The binder covers a mostly helical face of a DUF2555 domain-containing protein from Cyanophyceae, a surface of exposed aromatic and aliphatic side chains that runs into an acidic C-terminal tail.

The target sequence: MSTLNDVSQESVLAMTRESVAELAKRLEQDAYDSAFDGLKDWHLLRAIAFQRPELVQNYTYLLDNEPFDEE

The starting binder, a 76-residue miniprotein: SSEERLLERLHRRIMNIIANEDEDEIDDIDDLISQMSPDAISFLRFKLKRLLKELKFQGKKRKRRIVRRILRRLSQ

Co-folded model of the target and the binder:
Amino acid sequence: MSTLNDVSQESVLAMTRESVAELAKRLEQDAYDSAFDGLKDWHLLRAIAFQRPELVQNYTYLLDNEPFDEE
Amino acid sequence: SSEERLLERLHRRIMNIIANEDEDEIDDIDDLISQMSPDAISFLRFKLKRLLKELKFQGKKRKRRIVRRILRRLSQ
């Protein structure tokens, strides 16, 4: 069972433009005391992208599996 | 929880390998990787891709090679 499915619908529905911006900022800055706290925010951002994509349209660069410099 | 501890352990091991440039230790993380959920792996890849960009800006060629090797292991 995917951990993405563990994010509650209430958490996603409570998000606003402003709270998504703060979520994205935390992820970009790696502003976490533990990797697991970062993982929880990552799950939330991905759940928002699935259920309410209009809220994250400016943050798709955080969600993309871009090619990295593989050589 | 056990997933929390495994993620913290894997993350710490990865960052130490990169910081110390311990290329010989890269193969030793496969057991921990095999125990991670797909979402945890995806998150670690996200973090390392961002680190790779920062290292490219800094010109840290050996650390970049090590990060790329770890990313390839996270892709399997």

All the structures and changes in binding described here are computed, and none has been measured. At the outset, the binder's first helix lies against target Ala35, Phe36 and Leu39. Its third helix crosses target Trp42 and Leu62 and continues toward the tail, where the fourth helix joins it around target Phe68. Each candidate is made from the current lead and compared with it, beginning with this design.

The first candidate combines E8R and R45K, and versus the current lead it is predicted to bind worse. Binder Glu8 hydrogen-bonds to target Ser34 and to the backbone of Ala35 and Phe36, whereas arginine only grazes Ser34. Exposed backbone amides at the start of a helix generally welcome an acceptor, which arginine cannot supply. Binder residue 45 also loses a faint touch on target Phe68, so the cost cannot be assigned to either substitution alone.

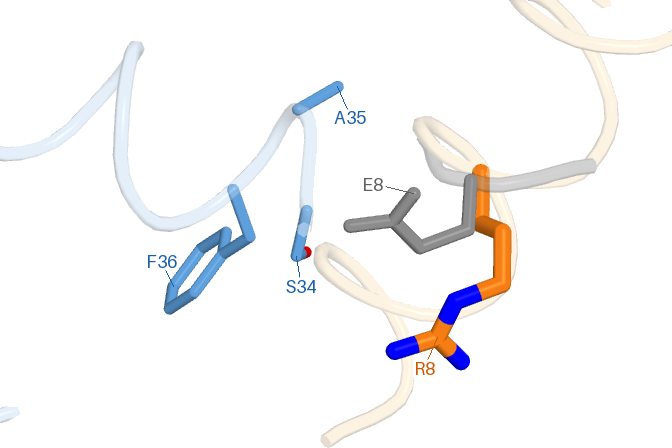
E8R beside target Ser34, Ala35 and Phe36, with the old side chain in gray, the new one in orange and target residues in blue. The close-ups each come from a single predicted structure, whose polar contacts are dashed; the text counts only contacts that most of the models share.

The model suggests that S42D does not affect recognition of the target. Binder Ser42 only brushes target Trp42 and Arg46. Aspartate forms a salt bridge with that arginine, and binder Lys49 gains one with target Asp64. Exposed ion pairs often do little more than repay the cost of shedding water, which may be why the lead stays unchanged.

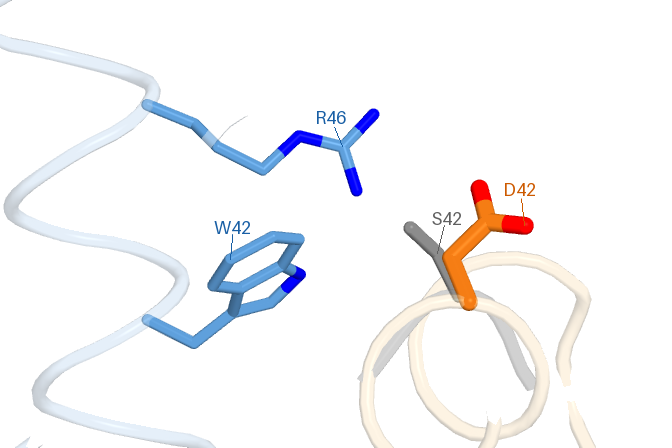
S42D with target Trp42 and Arg46.

With E3F and F46M together, the binder appears in the model to bind more tightly. Binder Glu3 has no lasting contact, while phenylalanine reaches target Phe36, giving that exposed ring a nonpolar partner. Methionine at binder position 46 keeps target Trp42 and Leu62 but gives up Leu27. Binder Ser42 now settles against target Trp42 and hydrogen-bonds to Asp64, while binder Glu8 loses some of its hold around target Ser34 and Ala35. Either substitution could be responsible, and both pass into the new lead.

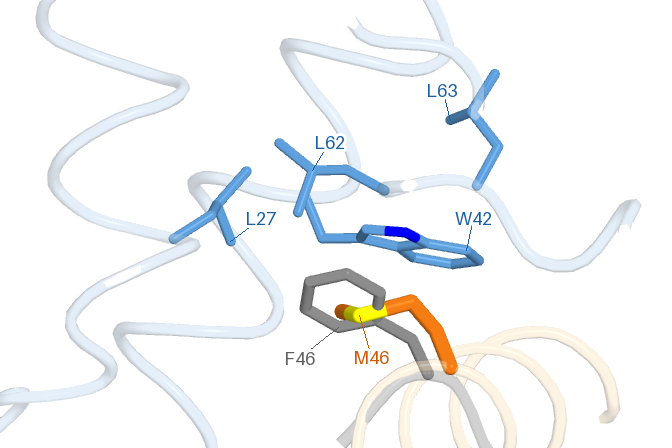
F46M among target Leu27, Trp42, Leu62 and Leu63.

The complex bearing S42M and K56A is predicted to be looser than that of the current lead. Methionine at binder position 42 still meets target Trp42 but cannot replace the serine's hydrogen bond to Asp64, and binder Arg45 slips off Asp64 too. Alanine removes the salt bridge from binder Lys56 to target Asp69. Both substitutions take polar partners away from the acidic tail, a plausible shared cause.

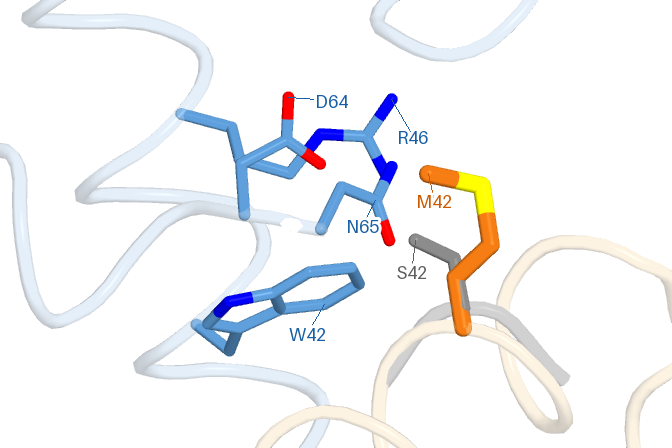
S42M near target Trp42, Arg46, Asp64 and Asn65.

E8N is likely a wash for predicted binding. In this lead, binder Glu8 hydrogen-bonds to the backbone of target Ala35, and asparagine reaches the backbone of both Ala35 and Phe36. A neutral amide seems to serve as well as a carboxylate here. The lead keeps its glutamate.

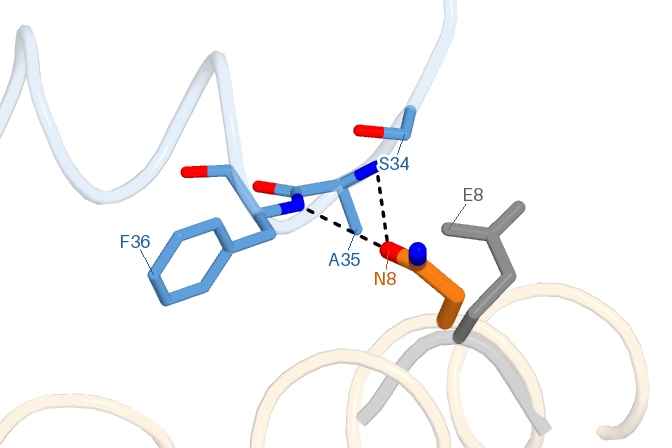
E8N next to target Ser34, Ala35 and Phe36.

Versus the current lead, a candidate with L7N and D39H is expected to bind far worse. Binder Leu7 nestles among target Ala35, Phe36 and Leu39, and the polar asparagine retains only Phe36. Histidine at binder position 39 stays against target His43 but forfeits the aspartate's salt bridge to Arg46. Binder Phe3 and Glu4 also leave target Phe36, and binder Met46 leaves Trp42. New contacts from binder Glu8 evidently do not compensate, though the two substitutions cannot be weighed separately.

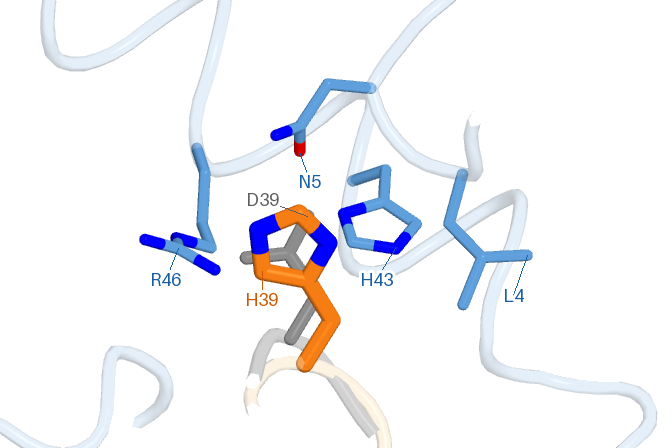
D39H with target Leu4, Asn5, His43 and Arg46.

Pairing E8N with R50L, the model suggests, enhances recognition of the target. Binder Asn8 makes the same backbone hydrogen bonds as before. Binder Arg50 lies against target Glu28 and Leu62, while leucine lies against Tyr61 and Leu62. Since E8N alone made no difference to this same lead, R50L is the probable source of the gain, presumably because leucine covers those greasy side chains without bringing a charge along. Both substitutions are carried forward.

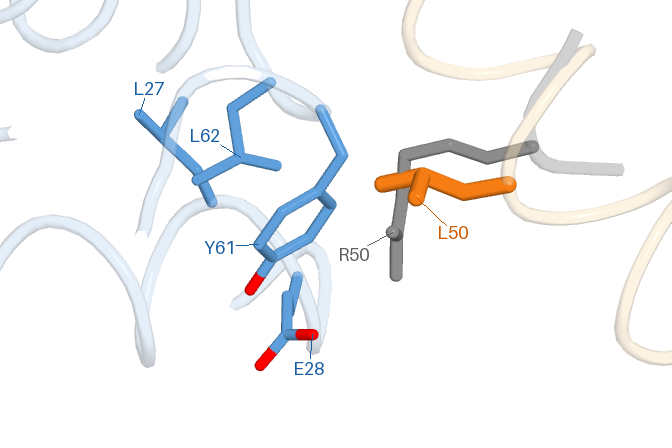
R50L among target Leu27, Glu28, Tyr61 and Leu62.

With H11G, the binder is predicted to hold the target just as tightly. Binder His11 rests on target Ala35, which glycine hardly reaches. That contact seems to be worth little, since the whole side chain can go without a clear penalty. The lead retains histidine.

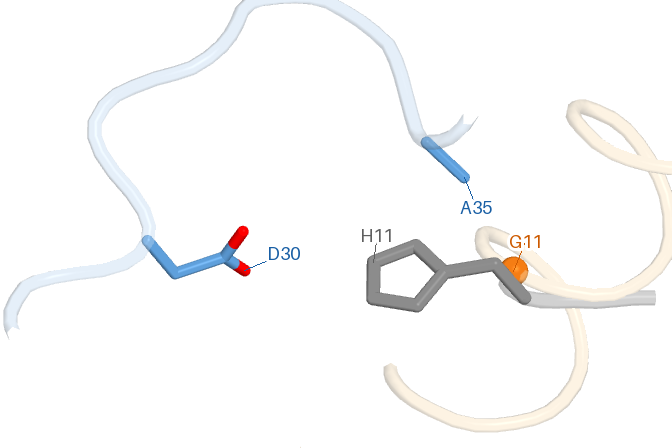
H11G near target Asp30 and Ala35.

The modelled complex with R45N is likely looser than with the current lead. Binder Arg45 leans on target Asp64 and forms a salt bridge with it, while asparagine finds no stable partner. The bridge from binder Lys56 to target Asp69 also disappears, although binder Phe43 picks up target Ala35. The hold on the tail may be loosening more broadly, so these contacts do not show what the arginine's own bridge is worth.

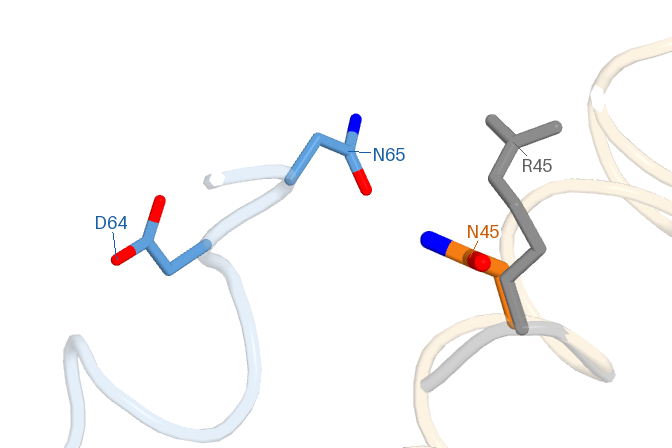
R45N beside target Asp64 and Asn65.

S37P is likely an improvement in predicted binding. Binder residue 37 sits in the loop before the third helix and makes no persistent target contact as either serine or proline. Nearby, binder Asp39 trades its salt bridge with target Arg46 for a hydrogen bond to His43. Proline may stiffen the loop and help position the helix, but the contacts alone do not explain the gain. This candidate becomes the lead.

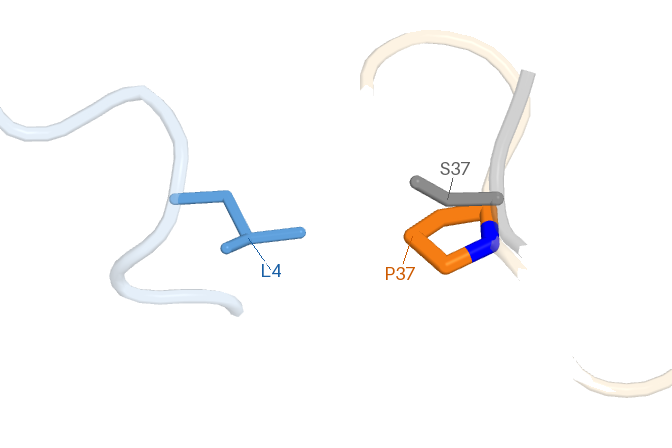
S37P with target Leu4.

Versus the current lead, L7W is predicted to bind far worse. Tryptophan keeps target Ala35 but loses Phe36 and Leu39, which the binder's leucine also touches. Binder Asn8 loses its hydrogen bonds to the target backbone, and binder His11 comes off target Ala35. A few contacts form elsewhere, but the indole seems too bulky for this niche and probably displaces the first helix. Being hydrophobic is not enough here.

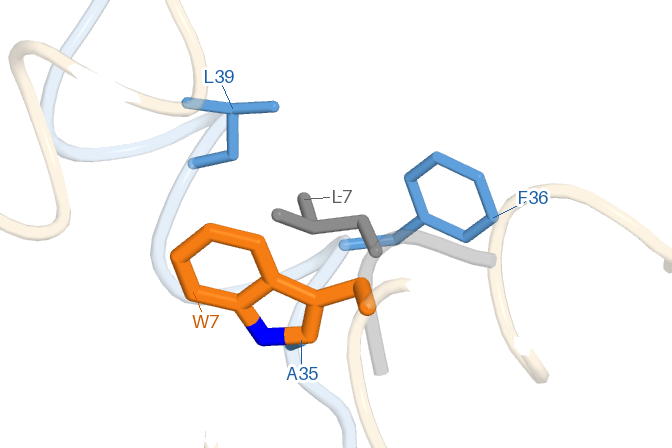
L7W against target Ala35, Phe36 and Leu39.

S42D returns on this newer lead, and the model suggests that it leaves recognition unaffected. Aspartate touches target Trp42 and Asn65, but the serine's hydrogen bond to target Asp64 is gone, as are the salt bridges to Asp64 from binder Arg45 and Lys49. That all this costs nothing evident suggests the network around Asp64 is dispensable. Serine stays.

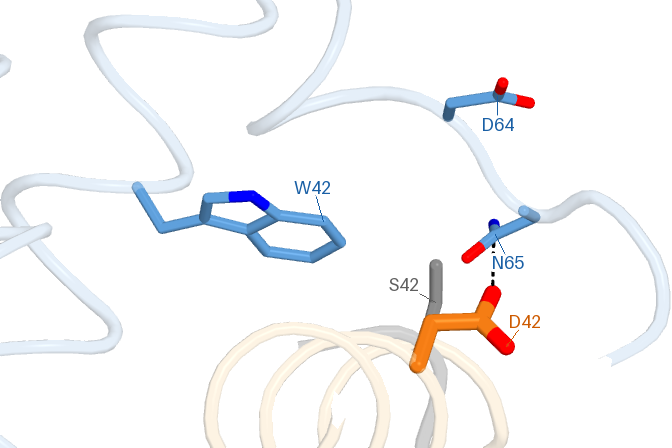
S42D with target Trp42, Asp64 and Asn65.

With A40K and K49V, the binder appears to bind far less tightly in the prediction. The model can no longer place it reliably, so only the old contacts are informative. Binder Ala40 sits at the edge of target Leu39, an awkward spot for a long, charged side chain. Binder Lys49 pairs with target Asp64, hydrogen-bonds to the backbone of Glu66 and lies along Phe68. Valine has neither the charge nor the reach for that, but either substitution could be doing the damage.

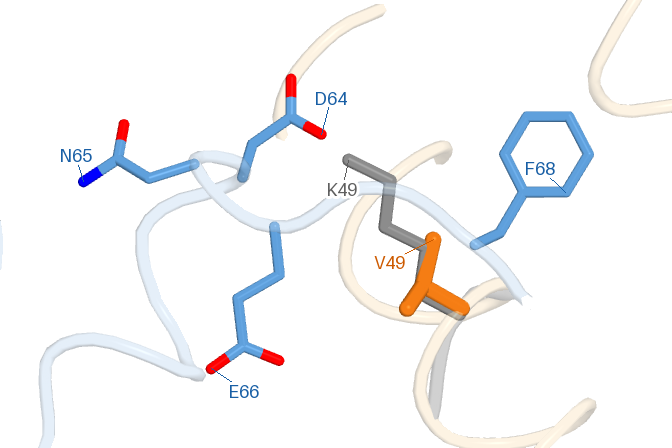
K49V laid onto the earlier design's pose, with target Asp64, Asn65, Glu66 and Phe68.

The complex bearing F43T is expected to be far looser than with the current lead, and here too no trustworthy arrangement emerges. Binder Phe43 lies over target Gly38, between Leu39 and Trp42. A glycine leaves a hollow on a helix surface that an aromatic ring can fill, and the small, polar threonine would leave it largely empty. As a lone substitution, this is good evidence that the ring anchors the modelled interface.

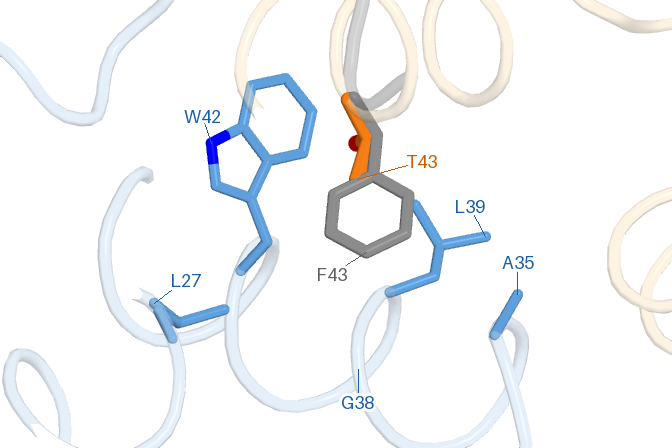
F43T laid onto the earlier design's pose, with target Leu27, Ala35, Gly38, Leu39 and Trp42.

R69K is likely a wash in the model. Neither side chain at this position in the binder's fourth helix engages the target, and the charge is preserved. Neighboring binder Arg68 loses a hydrogen bond to the backbone of target Asp69, apparently without consequence. The lead is unchanged.

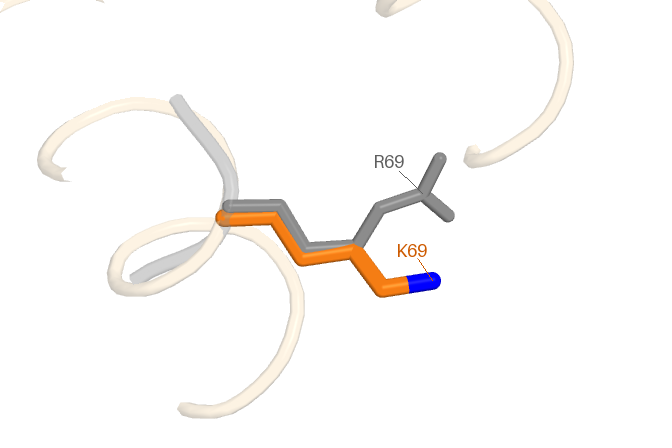
R69K, with no target residue close enough to be drawn.

Versus the current lead, a candidate with L51K and F57A is predicted to bind equally well. Both positions are in the binder's third helix, and neither contacts the target consistently before or after. The same hydrogen bond from binder Arg68 drops out. Large chemical changes seem tolerated away from the interface, though this says little about the binder's own stability, and neither is kept.

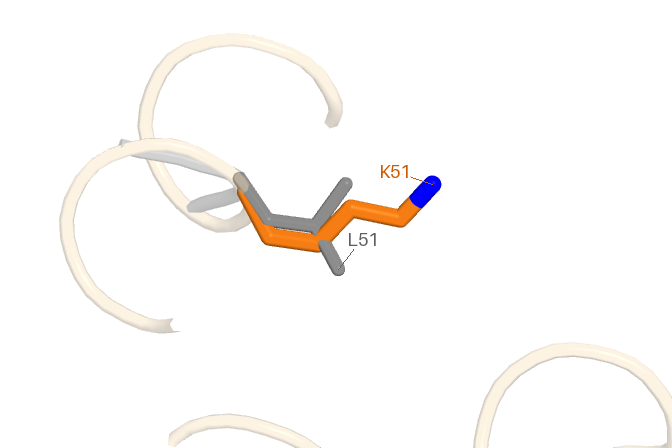
L51K, with no target residue near enough to show.

The model suggests that L7M with A40F severely hinders recognition of the target. Methionine at binder position 7 retains only target Phe36, while the new phenylalanine at position 40 takes up Ala35 and Leu39. Binder Phe3 loses both target Phe36 and Leu39. The added ring may be crowding the first helix off its patch, or methionine may simply fit less well than leucine, and this pair cannot tell us which.

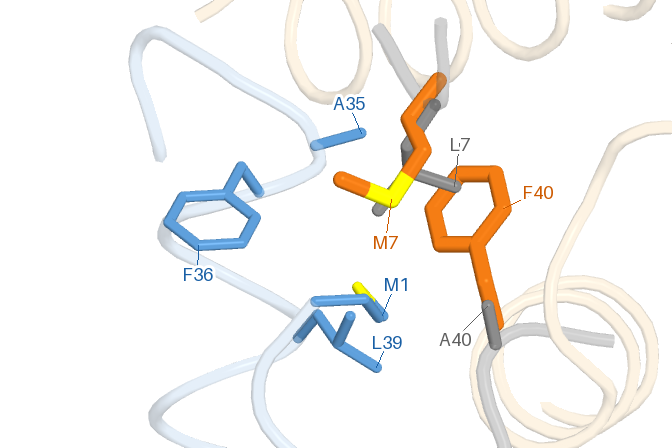
L7M and A40F with target Met1, Ala35, Phe36 and Leu39.

With R45S, the binder appears in the model to bind just as tightly. Serine only skims target Asp64, so the arginine's salt bridge is gone, along with hydrogen bonds from binder Ser42 to target Asp64 and from binder Arg68 to the backbone of target Asp69. Losing the bridge therefore cannot by itself explain the penalty for R45N. Asparagine's poorer fit to a helix might contribute, but the contacts do not settle it. The lead keeps arginine.

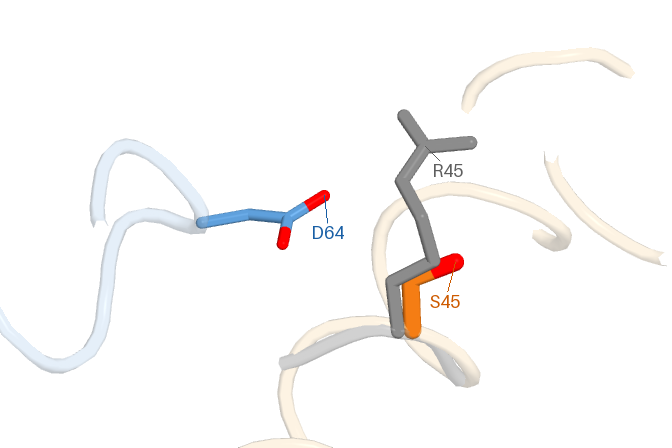
R45S beside target Asp64.

The best design overall is thus the lead that emerged with S37P, which also carries E3F, E8N, F46M and R50L. It is predicted to bind far better than the starting design, with a confidently modelled interface.

Its sequence: SSFERLLNRLHRRIMNIIANEDEDEIDDIDDLISQMPPDAISFLRMKLKLLLKELKFQGKKRKRRIVRRILRRLSQ

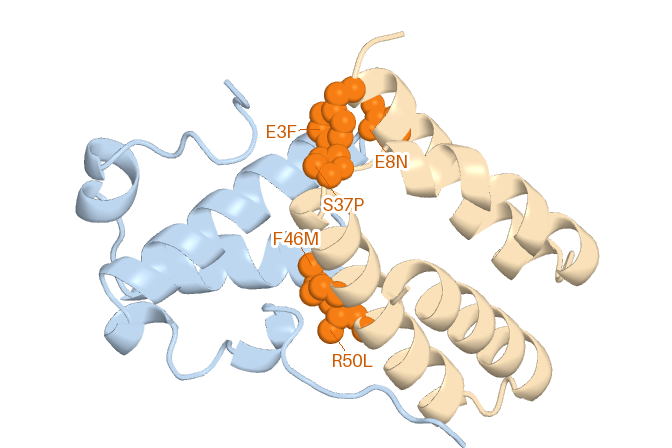
The whole final complex, with the target in pale blue, the binder in pale orange and the side chains that differ from the start as orange spheres.

What the predictions favor against this target is well-fitted nonpolar coverage of its helices. The clearest needs are an aromatic ring at binder position 43, over target Gly38 and beside Trp42, and a leucine at position 7, among target Ala35, Phe36 and Leu39. Leucine at binder position 50 extends that coverage to target Tyr61 and Leu62. Binder Phe3 and Met46 are favored as a pair, a hydrogen-bond acceptor at position 8 suits the target backbone at Ala35 and Phe36, and proline is favored in the loop at position 37.

Along the acidic tail, the best design offers binder Lys49, Lys53 and Lys56 for salt bridges and surrounds target Phe68 with Lys49, Leu52 and Leu71. Individual polar contacts there, especially to target Asp64, often come and go with no predicted effect, so they deserve less weight than the nonpolar fit. The predictions argue against a small polar residue at binder position 43, tryptophan at 7 and asparagine at 45. Other replacements of binder Leu7, large side chains at 40 and removal of Lys49 also call for caution, although each was tested only alongside a second substitution.